An arginine projecting from a helix, with a histidine and a lysine about a turn to either side, is the landmark of this site on the target, a bacterial winged helix-turn-helix transcriptional regulator. The site extends from the helices onto nearby strands and the loop between them.

Target sequence: MLDEQEINRLAETFKVLGDPTRIKILSALATEELCVCDLAAALELSVSAVSHQLRVLKGARLVKYRREGKNIFYSLDDEHVISLFRLALEHVRHN

The starting design is a helical minibinder of 85 residues: GLSGDQIADRLIEEAVARLRRRGYTSPREIMRFEIAMNAHVDIALSEEPDEDMEEAIRDVLAELPPAFVEGYHEFARLFEEALRQ

A model of the two together, with the target as the first chain:
């Protein structure tokens, strides 16, 4: 049984996922940890544009980061996010 | 009204433009400058302390010429001031 907070949070998660740029970022992160500069280069976006999207994704608990020396590396938040992305992709590809 | 992200984008653009006009045009240094300023935005818009991000900022700034470091601190001051309004 879902309570009101769970309903709202689930709905927000899907709203955040409903953006092509955020999907591209999640797709890149599904295969490896990447810093902001790597994401900016891979997606041909500015650092500021990628940073903005990462803030939205982090707020939705879809990504996390860790520090390694002078670098911050982003990855998908946990295996549930990875599984959600892969299942959605499989669904789209079936048709 | 302007959001925190819109204020940040405007101030970052102005900070970069000022350094470029002073002859600081290295793409690598500008990219690192932008990374540091955007990391500050992350901390400022967050309700939680972020020591990892603060350390990353310090490490990035340590590699930049003084003009970028001064520009970063001016950006941070202006951004915090704008958020209070």

All structures and binding effects described here are computed, and only experiments could confirm them. Each variant is made from the reference, meaning the best design so far, and is compared with it. Mutations are always in the binder.

What does I35L, in the binder's second helix, do to the starting design?

Predicted affinity is about the same, so the start remains the reference. Ile35 rests against the target's Val47. Leucine, equally hydrophobic but differently branched, keeps that contact and also reaches the target's Val36, to no evident advantage.

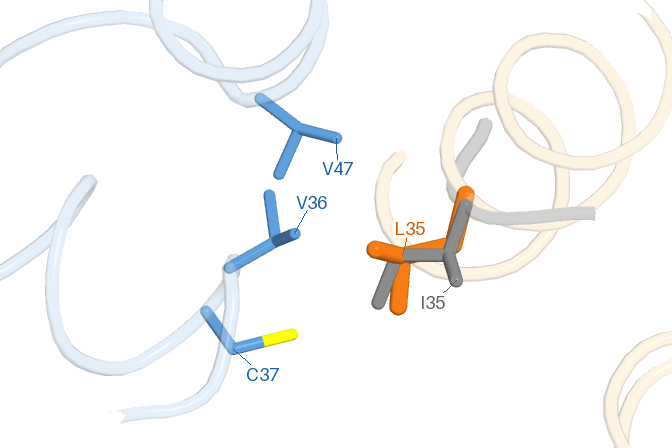
I35L is shown with the old side chain in gray, the new one in orange, and target residues Val36, Cys37 and Val47 in blue. Here and below, any dashes link polar atoms that lie close in one sampled model; a bond that most other predictions lack is treated as absent in the text.

How does E47G/E55L fare, with one mutation in a loop and one in the third helix?

It scores above the start and becomes the reference. Binder position 47 has no lasting contact with the target as either glutamate or glycine. Leu55 gives up the salt bridge that Glu55 makes with the target's Arg67 but still lies against that residue, whose long hydrocarbon stem can suit a nonpolar partner. The binder's Ala56 also gains contact with the target's Lys70. Since the mutations arrive together, neither can be given the credit alone.

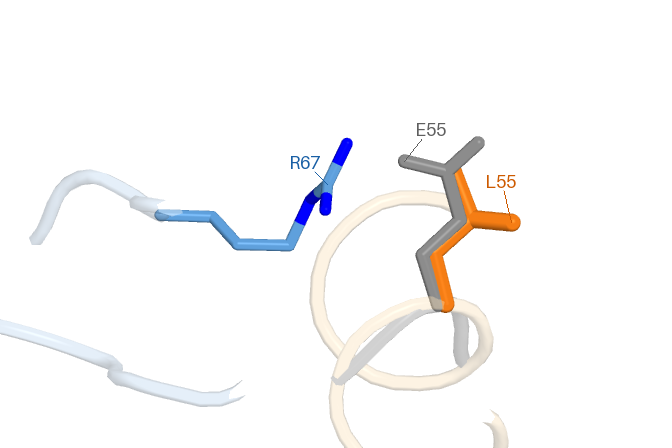
E55L is shown beside the target's Arg67.

What follows from D52R, early in the third helix?

The predicted effect is strongly negative. In the reference, the binder's Asp52 lies against the target's Arg67 and forms a salt bridge with it. The variant cannot be placed reliably on the target, so its contacts are unknown, but turning an attractive pair into neighboring positive charges is a likely cause.

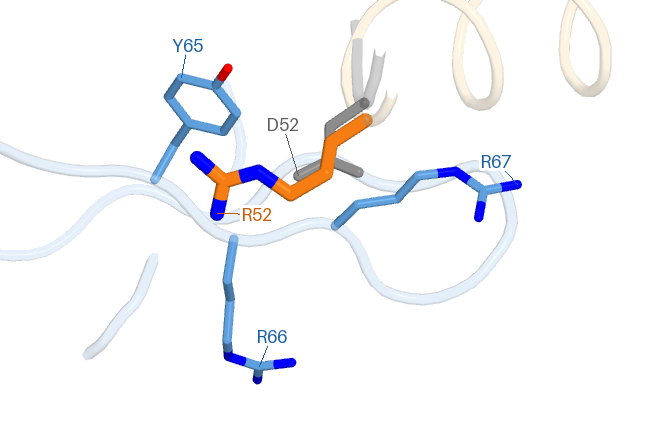
D52R appears with target residues Tyr65, Arg66 and Arg67.

What happens when D5L/R32P alters the first and second helices together?

Predicted affinity is lower. Leu5 still touches the target's His52 and Arg55, but lacks the aspartate's hydrogen bond to the former and salt bridge to the latter. Pro32 removes a positive charge from near the target's Lys70 and makes no stable contact, and proline tends to disrupt helices. Either mutation, or both, could be responsible.

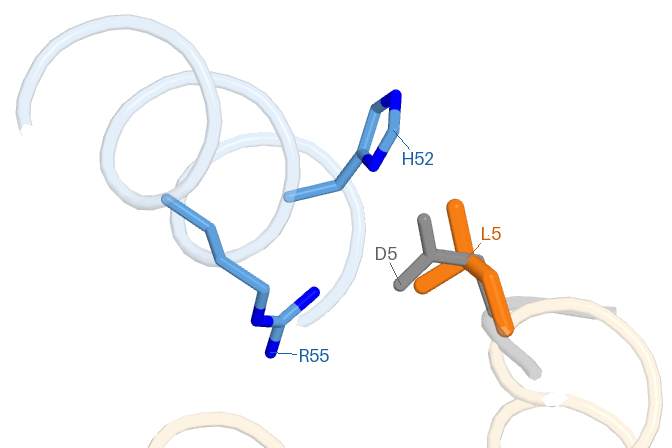
D5L is drawn with the target's His52 and Arg55.

Does D52E, which lengthens the side chain by one carbon, make a difference?

It is predicted to be harmless but no improvement, and it is not kept. Glu52 preserves the packing and salt bridge with the target's Arg67 and adds a backbone hydrogen bond to it, while the binder's Ala56 loses touch with the target's Lys70. The gain and loss may offset each other.

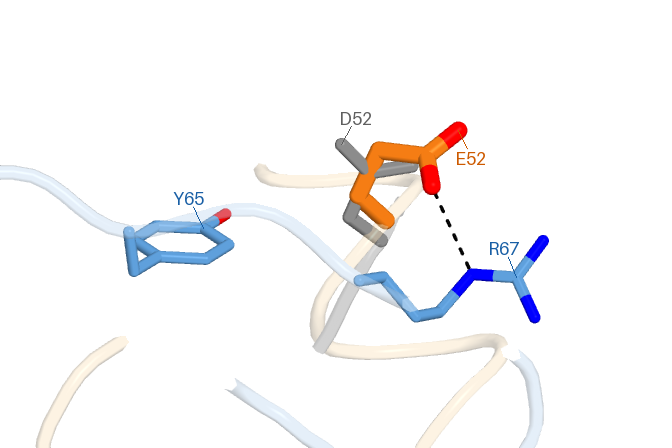
D52E is shown with target residues Tyr65 and Arg67.

How does an aromatic ring in the third helix, through L55Y, compare?

This variant scores below the reference. Tyrosine lies against the target's Arg67 as leucine does, but the binder's Asp59 loses its salt bridge to that arginine, and its Ala56 loses contact with the target's Lys70. The bulkier ring probably unsettles the surrounding fit.

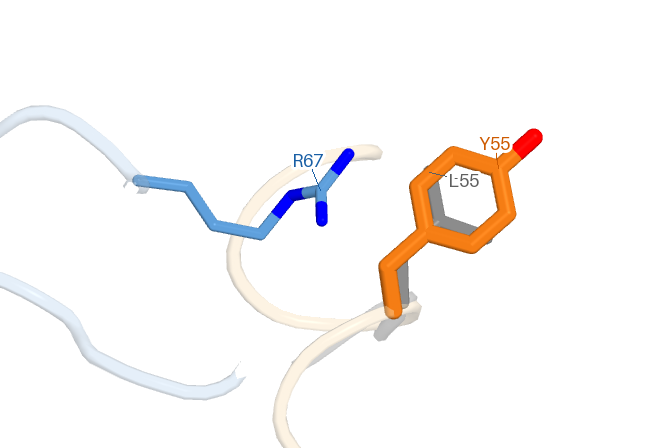
L55Y appears next to the target's Arg67.

What does I35L do now that the reference carries E47G/E55L?

This time the predicted effect is negative. Leucine touches the target's Val36, Cys37 and Val47, whereas isoleucine touches Val47 alone, so the contacts do not explain the drop. A mutation that looks neutral in one background need not stay neutral in another.

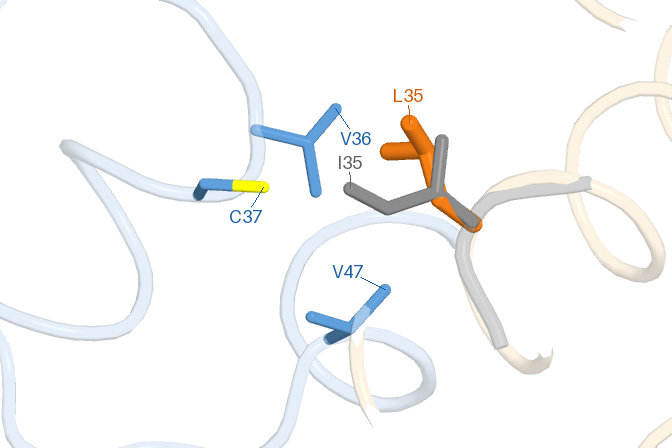
I35L is drawn among target residues Val36, Cys37 and Val47.

And what of a charged side chain at the same position, I35R?

It is predicted to be harmful. Arg35 leaves the target's Val47, meets its Cys37, and hydrogen bonds to its Asn71 and the backbone of its Lys70. These polar contacts apparently fail to replace the fit of a compact isoleucine against valine.

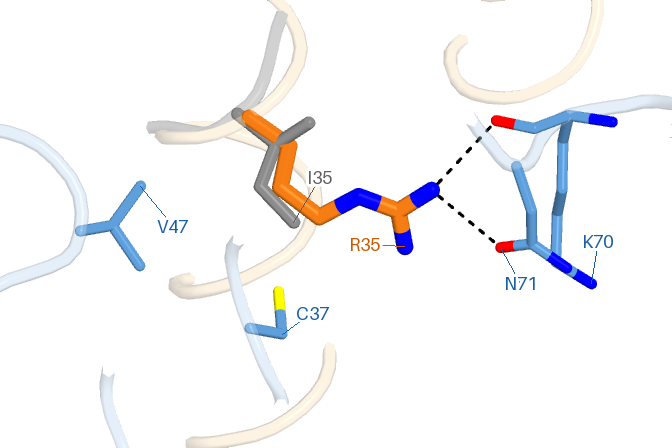
I35R is shown with the target's Cys37, Val47, Lys70 and Asn71.

Where does D5E, in the first helix, leave the design?

Predicted affinity is higher, and this variant becomes the reference. Like aspartate, Glu5 touches and hydrogen bonds to the target's His52 and forms a salt bridge with its Arg55. The new contact is elsewhere, a backbone hydrogen bond between the binder's Asn38 and that same arginine. The longer acid may let the helices settle more favorably while keeping its own partners.

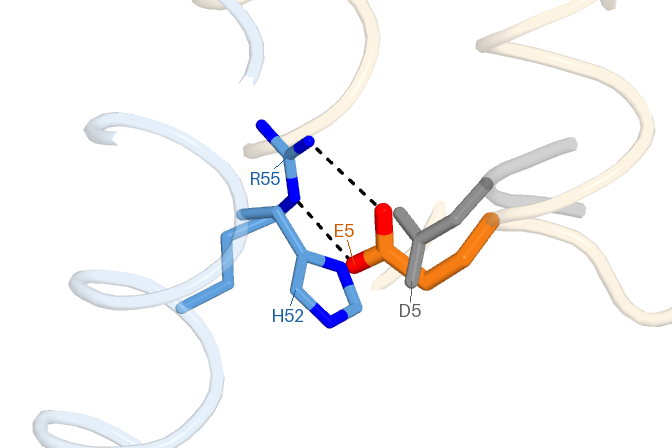
D5E appears with target residues His52 and Arg55.

What is the effect of V41R, in the second helix?

The variant scores far below the reference. Val41 offers a small nonpolar surface to the target's Arg55. Arginine replaces that packing with a nearby like charge, and the binder's Asn38 loses its backbone hydrogen bond to the same target residue. Repulsion and crowding are both plausible reasons.

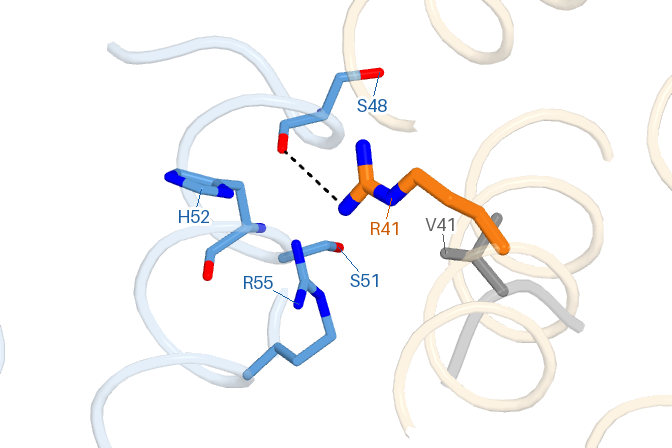
V41R is drawn with the target's Ser48, Ser51, His52 and Arg55.

How does the design respond to A56D, in the third helix?

Predicted affinity is much lower. The binder's Ala56 sits against the target's Ile72, and with aspartate there no trustworthy bound arrangement emerges. Although basic target residues are close by, pressing a larger, charged group against isoleucine probably costs more in crowding and lost hydration than any attraction repays.

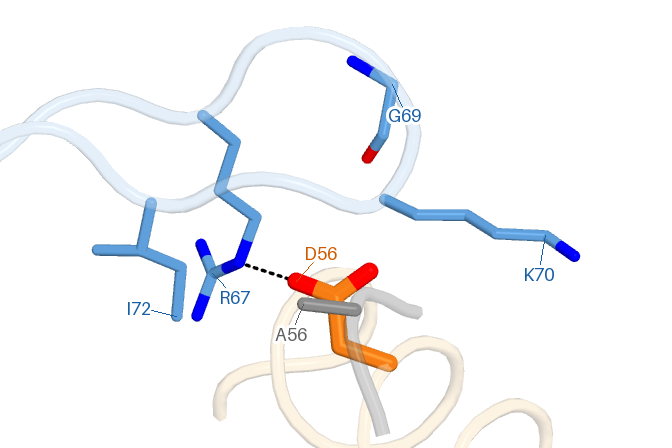
A56D is shown among target residues Arg67, Gly69, Lys70 and Ile72.

What comes of exchanging an acid for a ring in the second helix, with D42Y?

The predicted effect is negative. Asp42 both touches the target's Arg55 and pairs with its charge. Tyrosine spreads across the target's Arg55, Lys58 and Tyr65 but cannot form a salt bridge, which suggests that charge pairing is worth more here than broader contact.

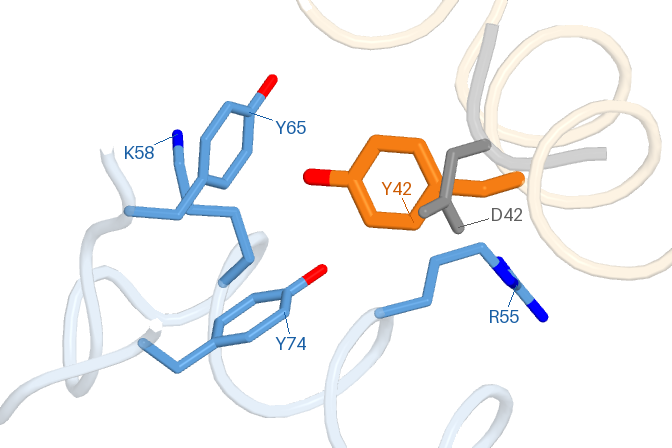
D42Y appears with the target's Arg55, Lys58, Tyr65 and Tyr74.

How does D59R, midway along the third helix, turn out?

It is predicted to be very harmful. Asp59 lies against the target's Lys70 in this reference, and in some earlier models it also forms a salt bridge with the target's Arg67. The variant's placement is too uncertain to read contacts from, but an arginine would presumably be repelled by both residues.

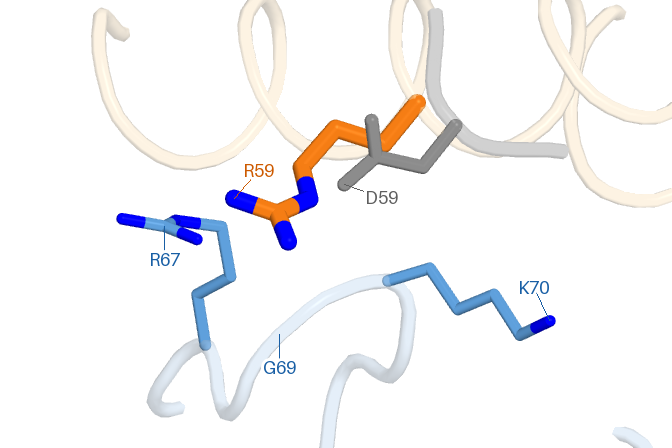
D59R is drawn with target residues Arg67, Gly69 and Lys70.

What does the charge reversal R32E do in the second helix?

It is predicted to be helpful and is carried forward in the new reference. Arg32 holds a positive charge near the target's Lys70, whereas Glu32 forms a salt bridge with it. The binder's Asp42 also gains a salt bridge to the target's Lys58. Replacing repulsion with attraction is the simplest explanation.

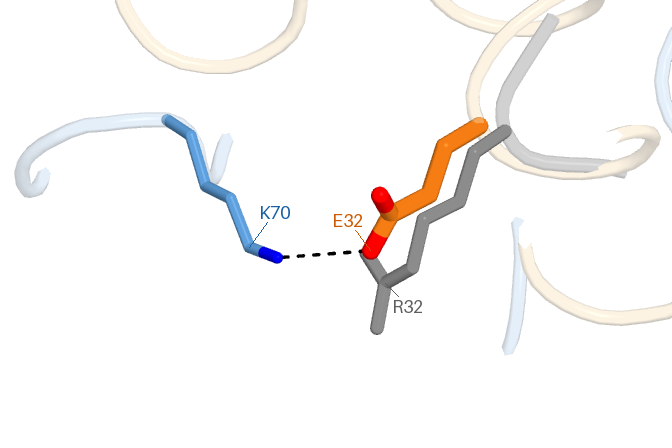
R32E is shown beside the target's Lys70.

What results from N38R/L45A, both in the second helix?

This pair scores far below the reference, and no dependable model of the complex is obtained. In the reference, the binder's Asn38 nestles against the target's Ser48 and Ser51 and hydrogen bonds to its Ser48 and Arg55, while the binder's Leu45 only grazes that arginine. Forcing a long, positive side chain into the asparagine's place is the more obvious suspect, but neither mutation is tested alone.

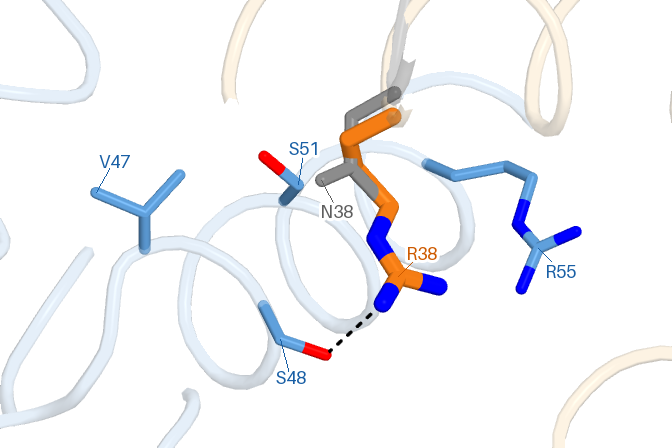
N38R appears with target residues Val47, Ser48, Ser51 and Arg55.

How does a larger hydrophobic residue in the third helix, M53W, perform?

Predicted affinity is lower. Met53 lies against the target's Tyr65 and Ile72. Tryptophan keeps both contacts, hydrogen bonds to that tyrosine and reaches the target's Tyr74, so the contacts alone give no reason for the loss. Flexible methionine may simply fit with less strain than a rigid ring system.

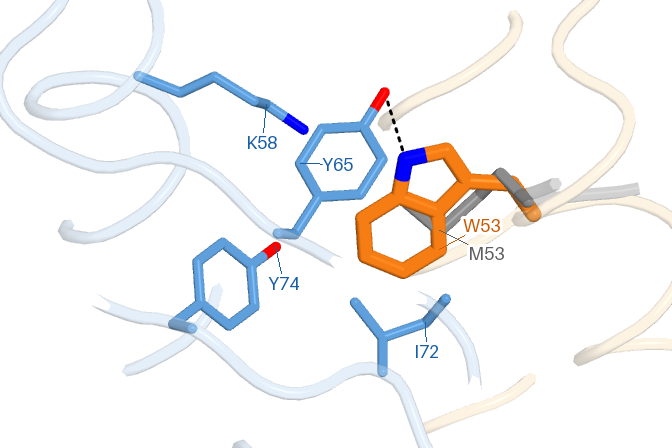
M53W is drawn with the target's Lys58, Tyr65, Ile72 and Tyr74.

What if D52T puts a neutral residue near the start of the third helix?

The variant scores about level with the reference, which stays as it is. Thr52 loses the salt bridge to the target's Arg67 but still touches it and adds contact with the target's Tyr65. The binder's Arg58 now lies near that arginine, and its Ala56 parts from the target's Lys70. Taken with D52E and D52R, this suggests that the position can do without a negative charge but does not accept arginine.

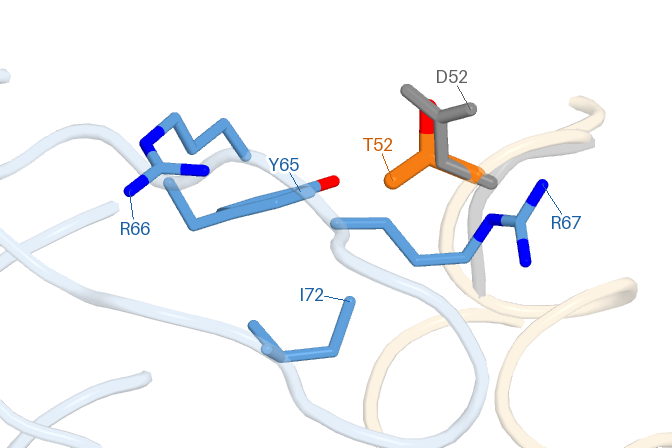
D52T is shown with target residues Tyr65, Arg66, Arg67 and Ile72.

What does E34L/L45M, a pair of mutations in the second helix, bring?

Predicted affinity is essentially unchanged, and neither mutation is kept. Leu34 rests on the target's Val47 just as glutamate does, although the binder's Ile35 loses its contact with that valine. Met45 has no persistent partner, where leucine only brushes the target's Arg55. Both positions appear tolerant, unless opposing effects cancel.

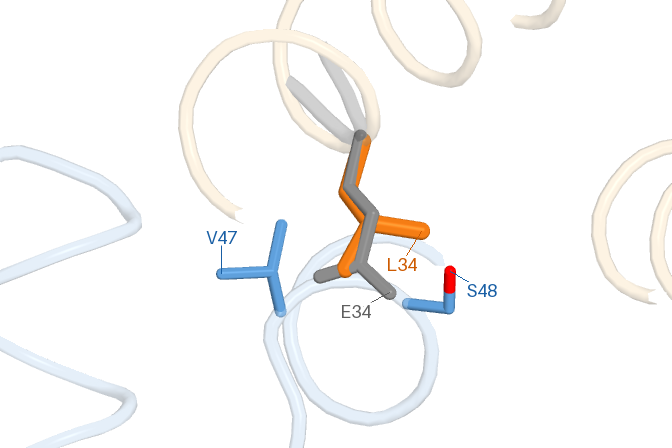
E34L appears beside the target's Val47 and Ser48.

The best design overall carries D5E/R32E/E47G/E55L. It scores far above the start, and its interface is predicted with confidence.

Final sequence: GLSGEQIADRLIEEAVARLRRRGYTSPREIMEFEIAMNAHVDIALSGEPDEDMELAIRDVLAELPPAFVEGYHEFARLFEEALRQ

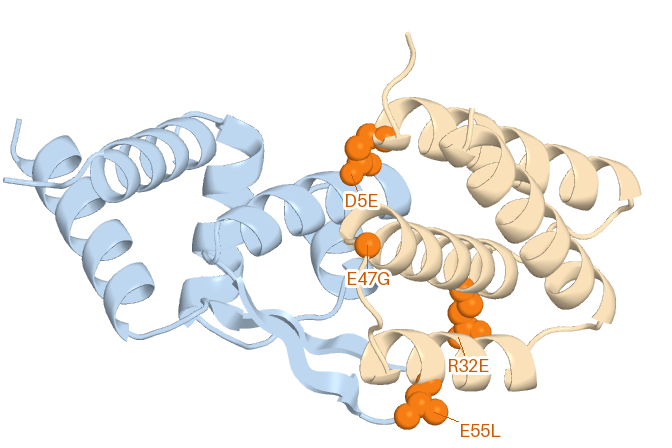
The whole final complex is shown with the target in pale blue, the binder in pale orange, and the side chains that differ from the start as orange spheres.

The predictions favor a binder that meets this target's positive charges with well-placed acids. Around the target's Arg55, that means glutamate at binder position 5, which also engages the target's His52, and aspartate at 42, which also reaches its Lys58. Toward the strands and loop, the binder's Asp52 and Asp59 pair with the target's Arg67, and the binder's Glu32 and Glu63 with its Lys70. Of these, position 52 also accepts glutamate or threonine.

Between the acids, the models favor uncharged side chains of modest size. On the binder's second helix, Ile35 meets the target's Val47, Asn38 hydrogen bonds to the target's Ser48 and Arg55, and Val41 supports that arginine. On its third helix, Met53 and Ala56 cover the target's Ile72, while Leu55, adopted together with Gly47, lies along the target's Arg67.

The predictions argue against arginine at binder positions 32 and 35, and strongly against it at 41, 52 and 59. They also disfavor aspartate at 56 and the large aromatic rings tried at 42, 53 and 55, even where those rings touch more of the target. Leucine at 5, proline at 32 and arginine at 38 are suspect as well, though each is seen only alongside another mutation.